The target is a YopX family protein from Clostridium, possibly just one domain of it. The site lies across several strands and their adjoining loops, and it mixes acidic and nonpolar side chains.

Target sequence: MSREIRFRAYHKSNNKIYEVIQIDFENEVALLGNKEIEDNKNFYAKFEDIELLQNTGITDINGNDIYEGDIVYQSSPVPVGGESEITGEVKFDEGGLWIENALNAMYLFNEINENEIVGNKYV

Starting design, a 93-residue helical minibinder: PSERRAERFAKRLNGFANLILRMVAPEELDDPEVQREVLRFVGDHMAPFADDFGEMVRSVESEEELREAFRILSGPFANLRDALEALARRLAQ

Here is the predicted structure of the unmutated complex.
Amino acid sequence: MSREIRFRAYHKSNNKIYEVIQIDFENEVALLGNKEIEDNKNFYAKFEDIELLQNTGITDINGNDIYEGDIVYQSSPVPVGGESEITGEVKFDEGGLWIENALNAMYLFNEINENEIVGNKYV
Amino acid sequence: PSERRAERFAKRLNGFANLILRMVAPEELDDPEVQREVLRFVGDHMAPFADDFGEMVRSVESEEELREAFRILSGPFANLRDALEALARRLAQ
């Protein structure tokens, strides 16, 4: 339909990631949803209690939306010697989308990369 | 700030150098068609590095930041040079 900016939130005390239903930047609170427990009851959390994680607009090979803080395995074809591979944290930085670890960094998107979400840095 | 950009660029250079070195060993590189594909691949990936390097240098606002960036990048550039030399030697066989 339309491309929209979406968020998830890592809730520090609950040590859990929730869907963000609404954000109130003026009052610095977010309405969080949990589709996986307790009948999807929503609750408010203050910004100080959460980390907002923005969607990248890119999906992985399983059709899942990739978010900031996801740990992604990326592979790309090379002419010989196997594939170019990296596993790292997805970051927004310097106007770009990156997969980065201690030793290597790559752009998250190009036309031939295959990305797979394999974890998240918070959980 | 400019040090973080240089460190990320250093990671990218080292990763590319290591990728090139992995392409040198396989017997498939004896095939002239594979050689052409490797050379095209390496060439295509070098151009973005040149553009990004220029942008990084232009973003530096002090002499101290510039010196630190080059200190960070000297090793990674040497690694890339060594990888390209290894490829060139393999292709000359």

All structures and outcomes here came from prediction, and none was measured at the bench. Each variant mutated the incumbent, the best binder so far, and was compared with it.

## Variant 1: R12Q

R12Q scored below the incumbent. On the binder's first helix, glutamine lay against target W98 and A105 as arginine had. Binder K11 gained some packing, but binder R8 lost its salt bridge to target E94. Removing a positive charge near this acidic patch may have been the cost.

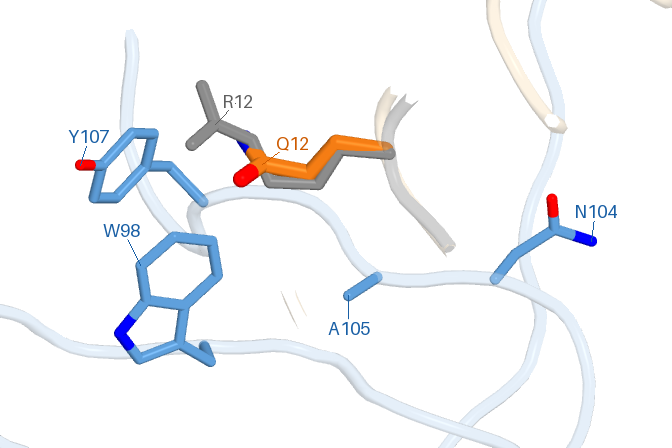
R12Q beside target W98, N104, A105 and Y107, with the old side chain gray, the new one orange and target residues blue. Dashes in these pictures mark polar contacts in a single prediction; a bond that most other predictions lack is treated as absent in the text.

## Variant 2: R4L/R8F/V38H/D52L

The calculation strongly disfavored R4L/R8F/V38H/D52L and could not place it reliably. Binder R8 had formed salt bridges with target D93, E94 and E100, which phenylalanine cannot do. Binder V38 had met target P79, and binder D52 had hydrogen-bonded to target Y107, so several losses could have contributed.

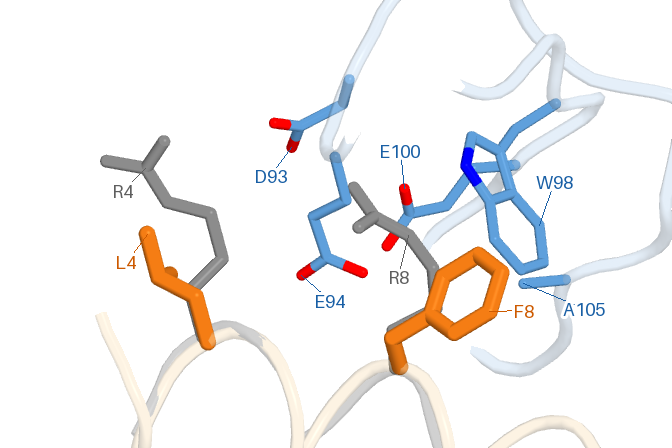
R8F and R4L overlaid on the earlier pose, near target D93, E94, W98 and E100.

## Variant 3: M23A

M23A was far inferior by the score, and its binding mode was uncertain. The methionine, late in the first helix, had rested against V80 in a target loop. Alanine was probably too short to cover that nonpolar side chain.

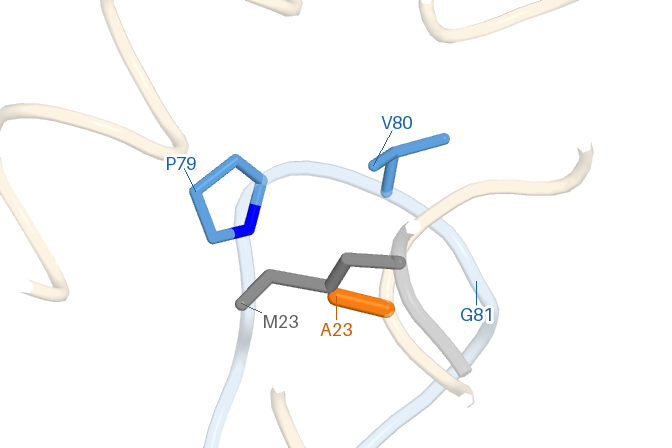
M23A superimposed on the earlier pose, beside target P79, V80 and G81.

## Variant 4: E37D

E37D scored level with the incumbent and was not kept. The shorter acid on the second helix still lay against target P79.

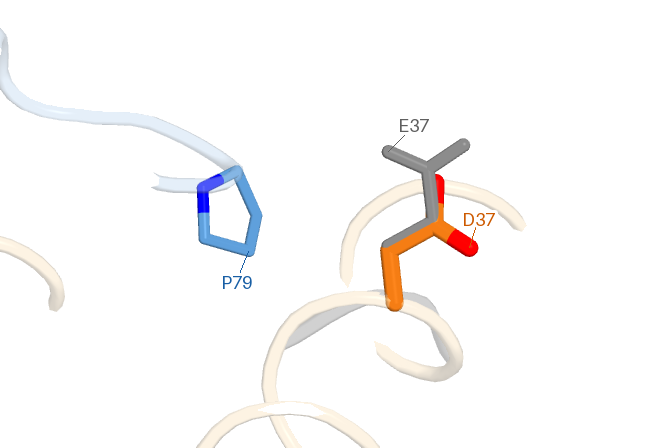
E37D next to target P79.

## Variant 5: R4Q/R8E/K11F/R22M

R4Q/R8E/K11F/R22M scored far below the incumbent, with no dependable pose. R8E put an acid where the target's acids cluster. K11F removed the amine that had bound target E100 and the N101 backbone, and R22M removed hydrogen-bond donors to the backbone of target G81 and E83. Any of these could have mattered.

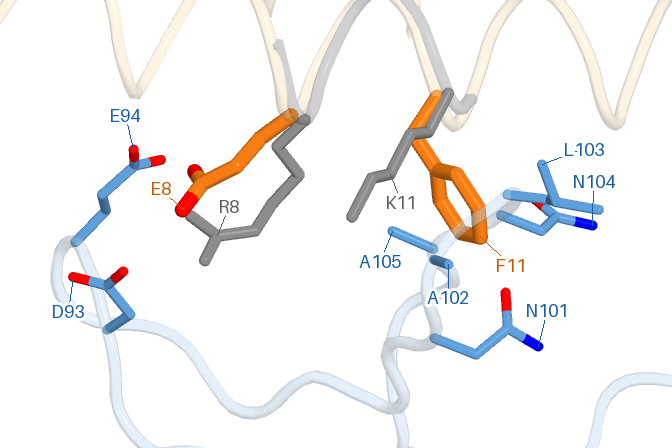
K11F and R8E overlaid on the earlier pose, near target D93, E94 and N101 through A105.

## Variant 6: R12K/L19R/R22K/E37D

R12K/L19R/R22K/E37D was heavily disfavored by the calculation, which settled on no clear complex. Binder L19 had sat against target V78 and S84, where a charged arginine might fit poorly. The two lysines preserved charge but offered fewer hydrogen bonds than arginine. Only E37D had been tested alone.

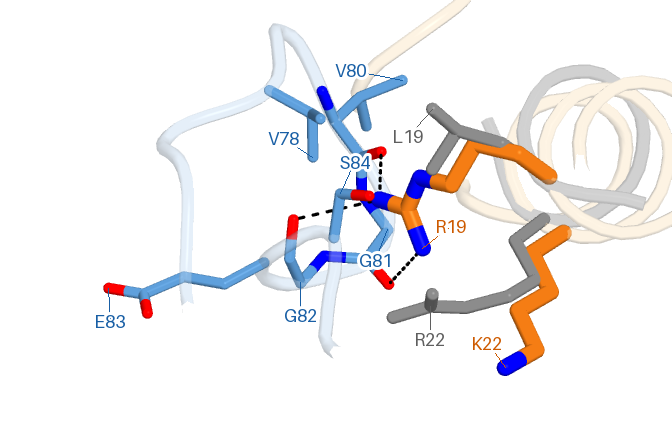
L19R and R22K near target V78 and V80 through S84.

## Variant 7: R5N/R12Y/M23V/F41M

By the score, R5N/R12Y/M23V/F41M was much inferior, and its placement was unreliable. It removed binder R5's salt bridge to target E94 and the charge beside target W98. It also reshaped two side chains that had covered target V78, P79 and V80. These effects could not be separated.

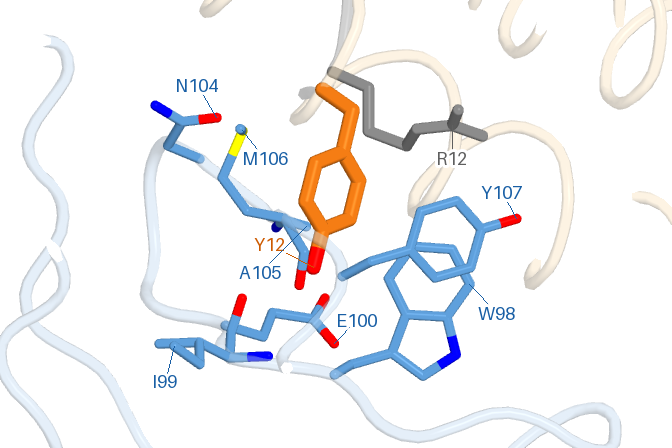
R12Y superimposed on the earlier pose, near target W98, E100, A105 and Y107.

## Variant 8: R4S/R8Q/E37Q/D52S

R4S/R8Q/E37Q/D52S scored far lower and yielded no trustworthy pose. Glutamine can hydrogen-bond but cannot replace binder R8's salt bridges, and serine may not reach target Y107 as binder D52 had. Both are plausible, unproven causes.

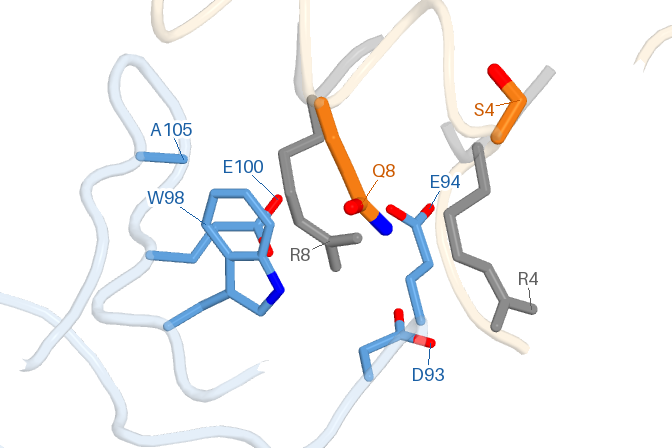
R8Q and R4S overlaid on the earlier pose, near target D93, E94 and E100.

## Variant 9: G15F

The calculation favored G15F, which became the incumbent. Glycine, midway along the first helix, had only grazed target N104. Phenylalanine packed against target E85, I86, N104 and M106, apparently filling vacant space over a partly nonpolar patch. Replacing glycine may also have steadied the helix. Binder R12 gained contact with target Y107, and binder K11 with target E100 and A105, while binder R8 lost contact with A105.

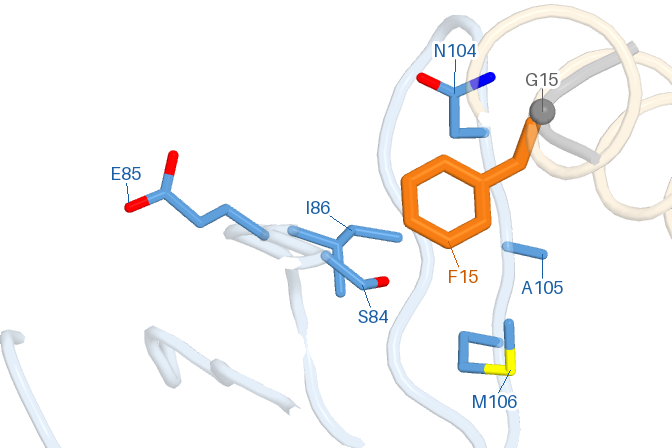
G15F among target S84, E85, I86, N104, A105 and M106.

## Variant 10: E37D

Repeated on the new incumbent, E37D left the score essentially unchanged and was set aside. Aspartate again met target P79, suggesting that glutamate's extra length added little.

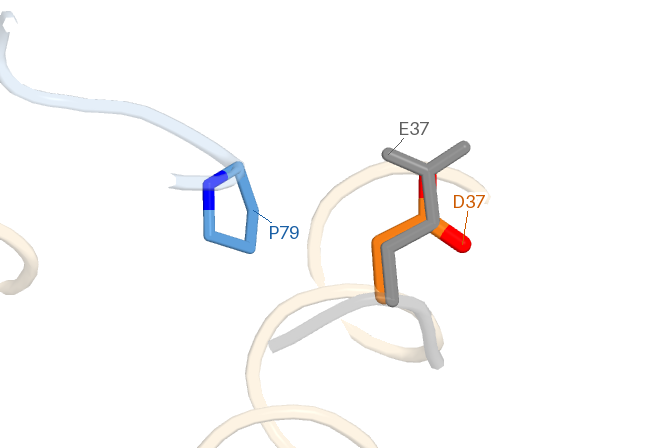
E37D beside target P79.

## Variant 11: E65Q

E65Q was neither favored nor disfavored and was not retained. Neither side chain at this third-helix position made lasting contact with the target. Binder M23 picked up contact with target P79, without evident benefit.

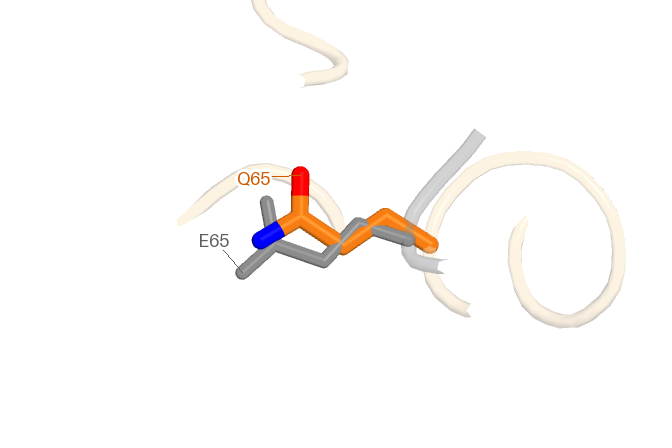
E65Q, with no target residue near enough to draw.

## Variant 12: F15M/M23T/E37D/E85D

F15M/M23T/E37D/E85D scored about even with the incumbent, which stayed. Methionine at binder position 15 kept target I86, N104 and M106 but lost target E85, suggesting that an aromatic ring was not essential. Threonine still reached target V80 and aspartate still met target P79, though binder L19 lost target V78. The binder's own position 85 lay outside the interface.

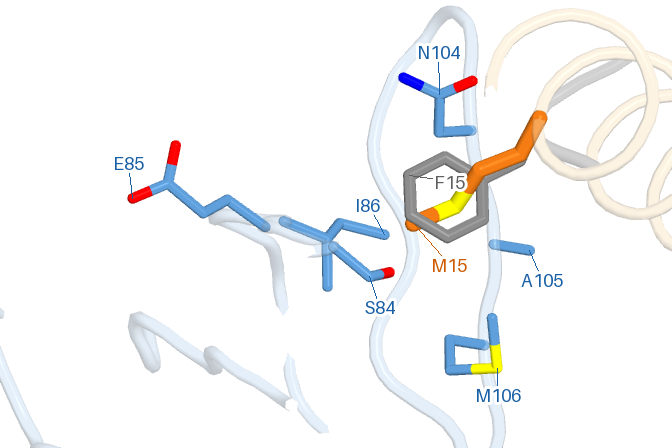
F15M near target E85, I86, N104 and M106.

## Variant 13: K11Y

K11Y scored far below the incumbent and could not be docked with confidence. Lysine had lain along target L103, N104 and A105, forming a salt bridge with target E100 and a hydrogen bond to the N101 backbone. Tyrosine is neutral and bulkier, and probably could not reproduce that arrangement.

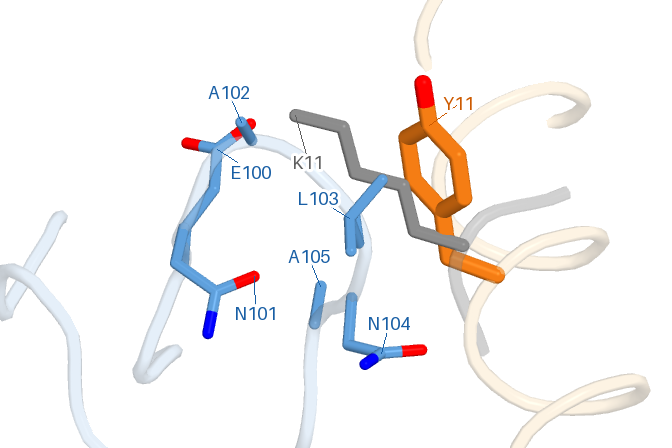
K11Y beside target E100 through A105.

## Variant 14: R4A/R5D/R22Y/E28V

R4A/R5D/R22Y/E28V was strongly disfavored by the calculation, its pose unresolved. R5D turned the partner of target E94 into a like charge, and R22Y replaced the arginine that had bound the backbone of target G81 and E83. E28V altered a binder loop touching target V80. No single cause was isolated.

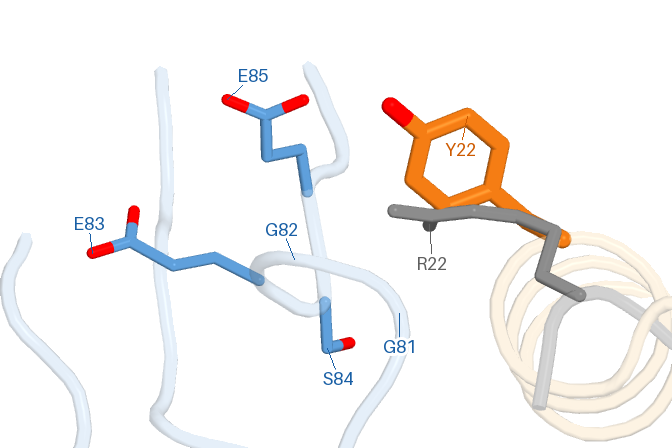
R22Y overlaid on the earlier pose, near target G81 through E85.

## Variant 15: R4N/R5K/F15L/R22H

R4N/R5K/F15L/R22H proved far inferior by the score, with no credible placement. R5K kept its charge and F15L stayed nonpolar, though branched leucine might fit differently against target I86 and M106. Histidine at binder position 22 may have been too short to reach the target backbone. These explanations remained conjecture.

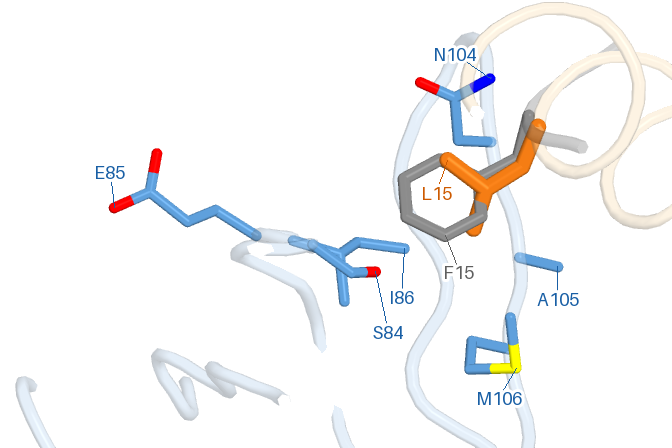
F15L superimposed on the earlier pose, near target E85, I86, N104 and M106.

## Variant 16: P1L/E37D/F41W/P48E

P1L/E37D/F41W/P48E scored above the incumbent and replaced it. Tryptophan covered target V78 and P79 as phenylalanine had, with a broader ring. Binder D37 only brushed target P79, binder E48 just reached target Y107, and binder L1 made no lasting contact. Binder M23 gained target V78 as binder L19 lost it, and binder E28 lost target V80. The larger ring, or removing a proline from the second helix, could have helped, but neither was tested alone.

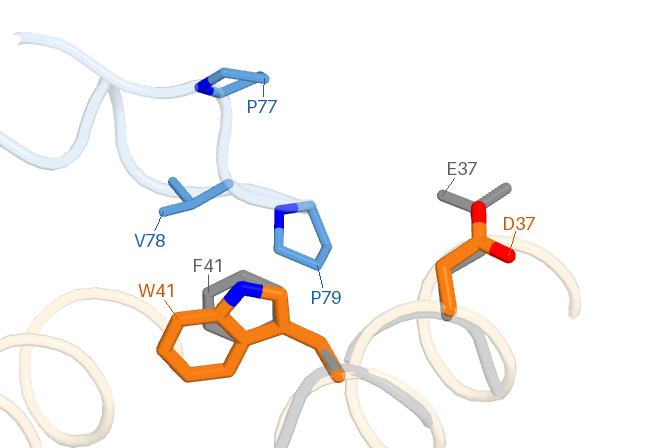
F41W and E37D beside target P77, V78 and P79.

## Variant 17: R4W/R8Q/K11R/F15Y

R4W/R8Q/K11R/F15Y scored far below the incumbent. Binder W4 packed against target D93 in place of a salt bridge. Binder Q8 traded the salt bridges with target D93, E94 and E100 for a hydrogen bond to E100 and packing on A105. Binder R11 kept its salt bridge to target E100 but lost the N101 backbone bond and some packing. Binder Y15 hydrogen-bonded to the target E85 backbone but lost target I86 and M106. Charge pairing and nonpolar packing thinned together, and both probably contributed.

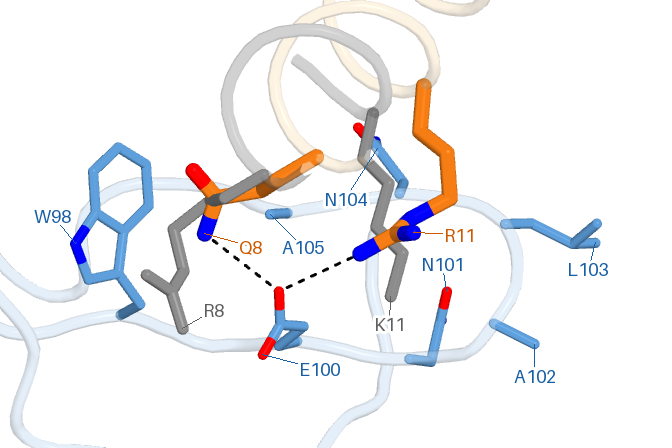
K11R and R8Q near target W98 and E100 through A105.

## What the target wants

The best design was variant 16, which carried P1L/G15F/E37D/F41W/P48E relative to the start and had a confidently predicted interface.

Final sequence: LSERRAERFAKRLNFFANLILRMVAPEELDDPEVQRDVLRWVGDHMAEFADDFGEMVRSVESEEELREAFRILSGPFANLRDALEALARRLAQ

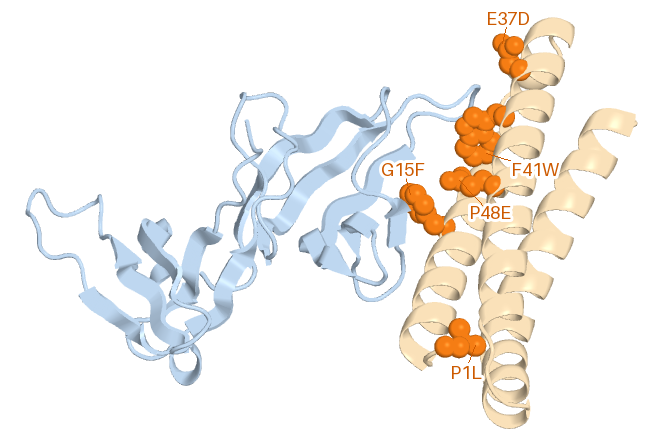
The final complex, with the target pale blue, the binder pale orange and side chains changed from the start shown as orange spheres.

The predictions favor a first helix that presents positive charge to target D93, E94 and E100, chiefly through binder R8 and K11, with R4 alongside. Single mutations supported keeping lysine at position 11 and arginine at position 12, which lay over target W98. Evidence for binder R8, and for R22 against the target loop backbone, came only from contacts and combined mutations.

The predictions also favor a sizable nonpolar side chain at binder position 15, covering target I86 and M106. Phenylalanine was the only single mutation that improved the design, and methionine appeared tolerable. The target's V78, P79 and V80 were best served by a largely nonpolar cradle of binder M23, P26, V34, V38 and W41, while binder D52 supplied a hydrogen bond to target Y107. Position 37 accepted either acid.

The calculations argue against neutralizing or reversing the charges facing the acidic patch, putting an aromatic residue at position 11, or trimming position 23 to alanine. Every variant that replaced R22 also fared poorly, though always alongside other mutations.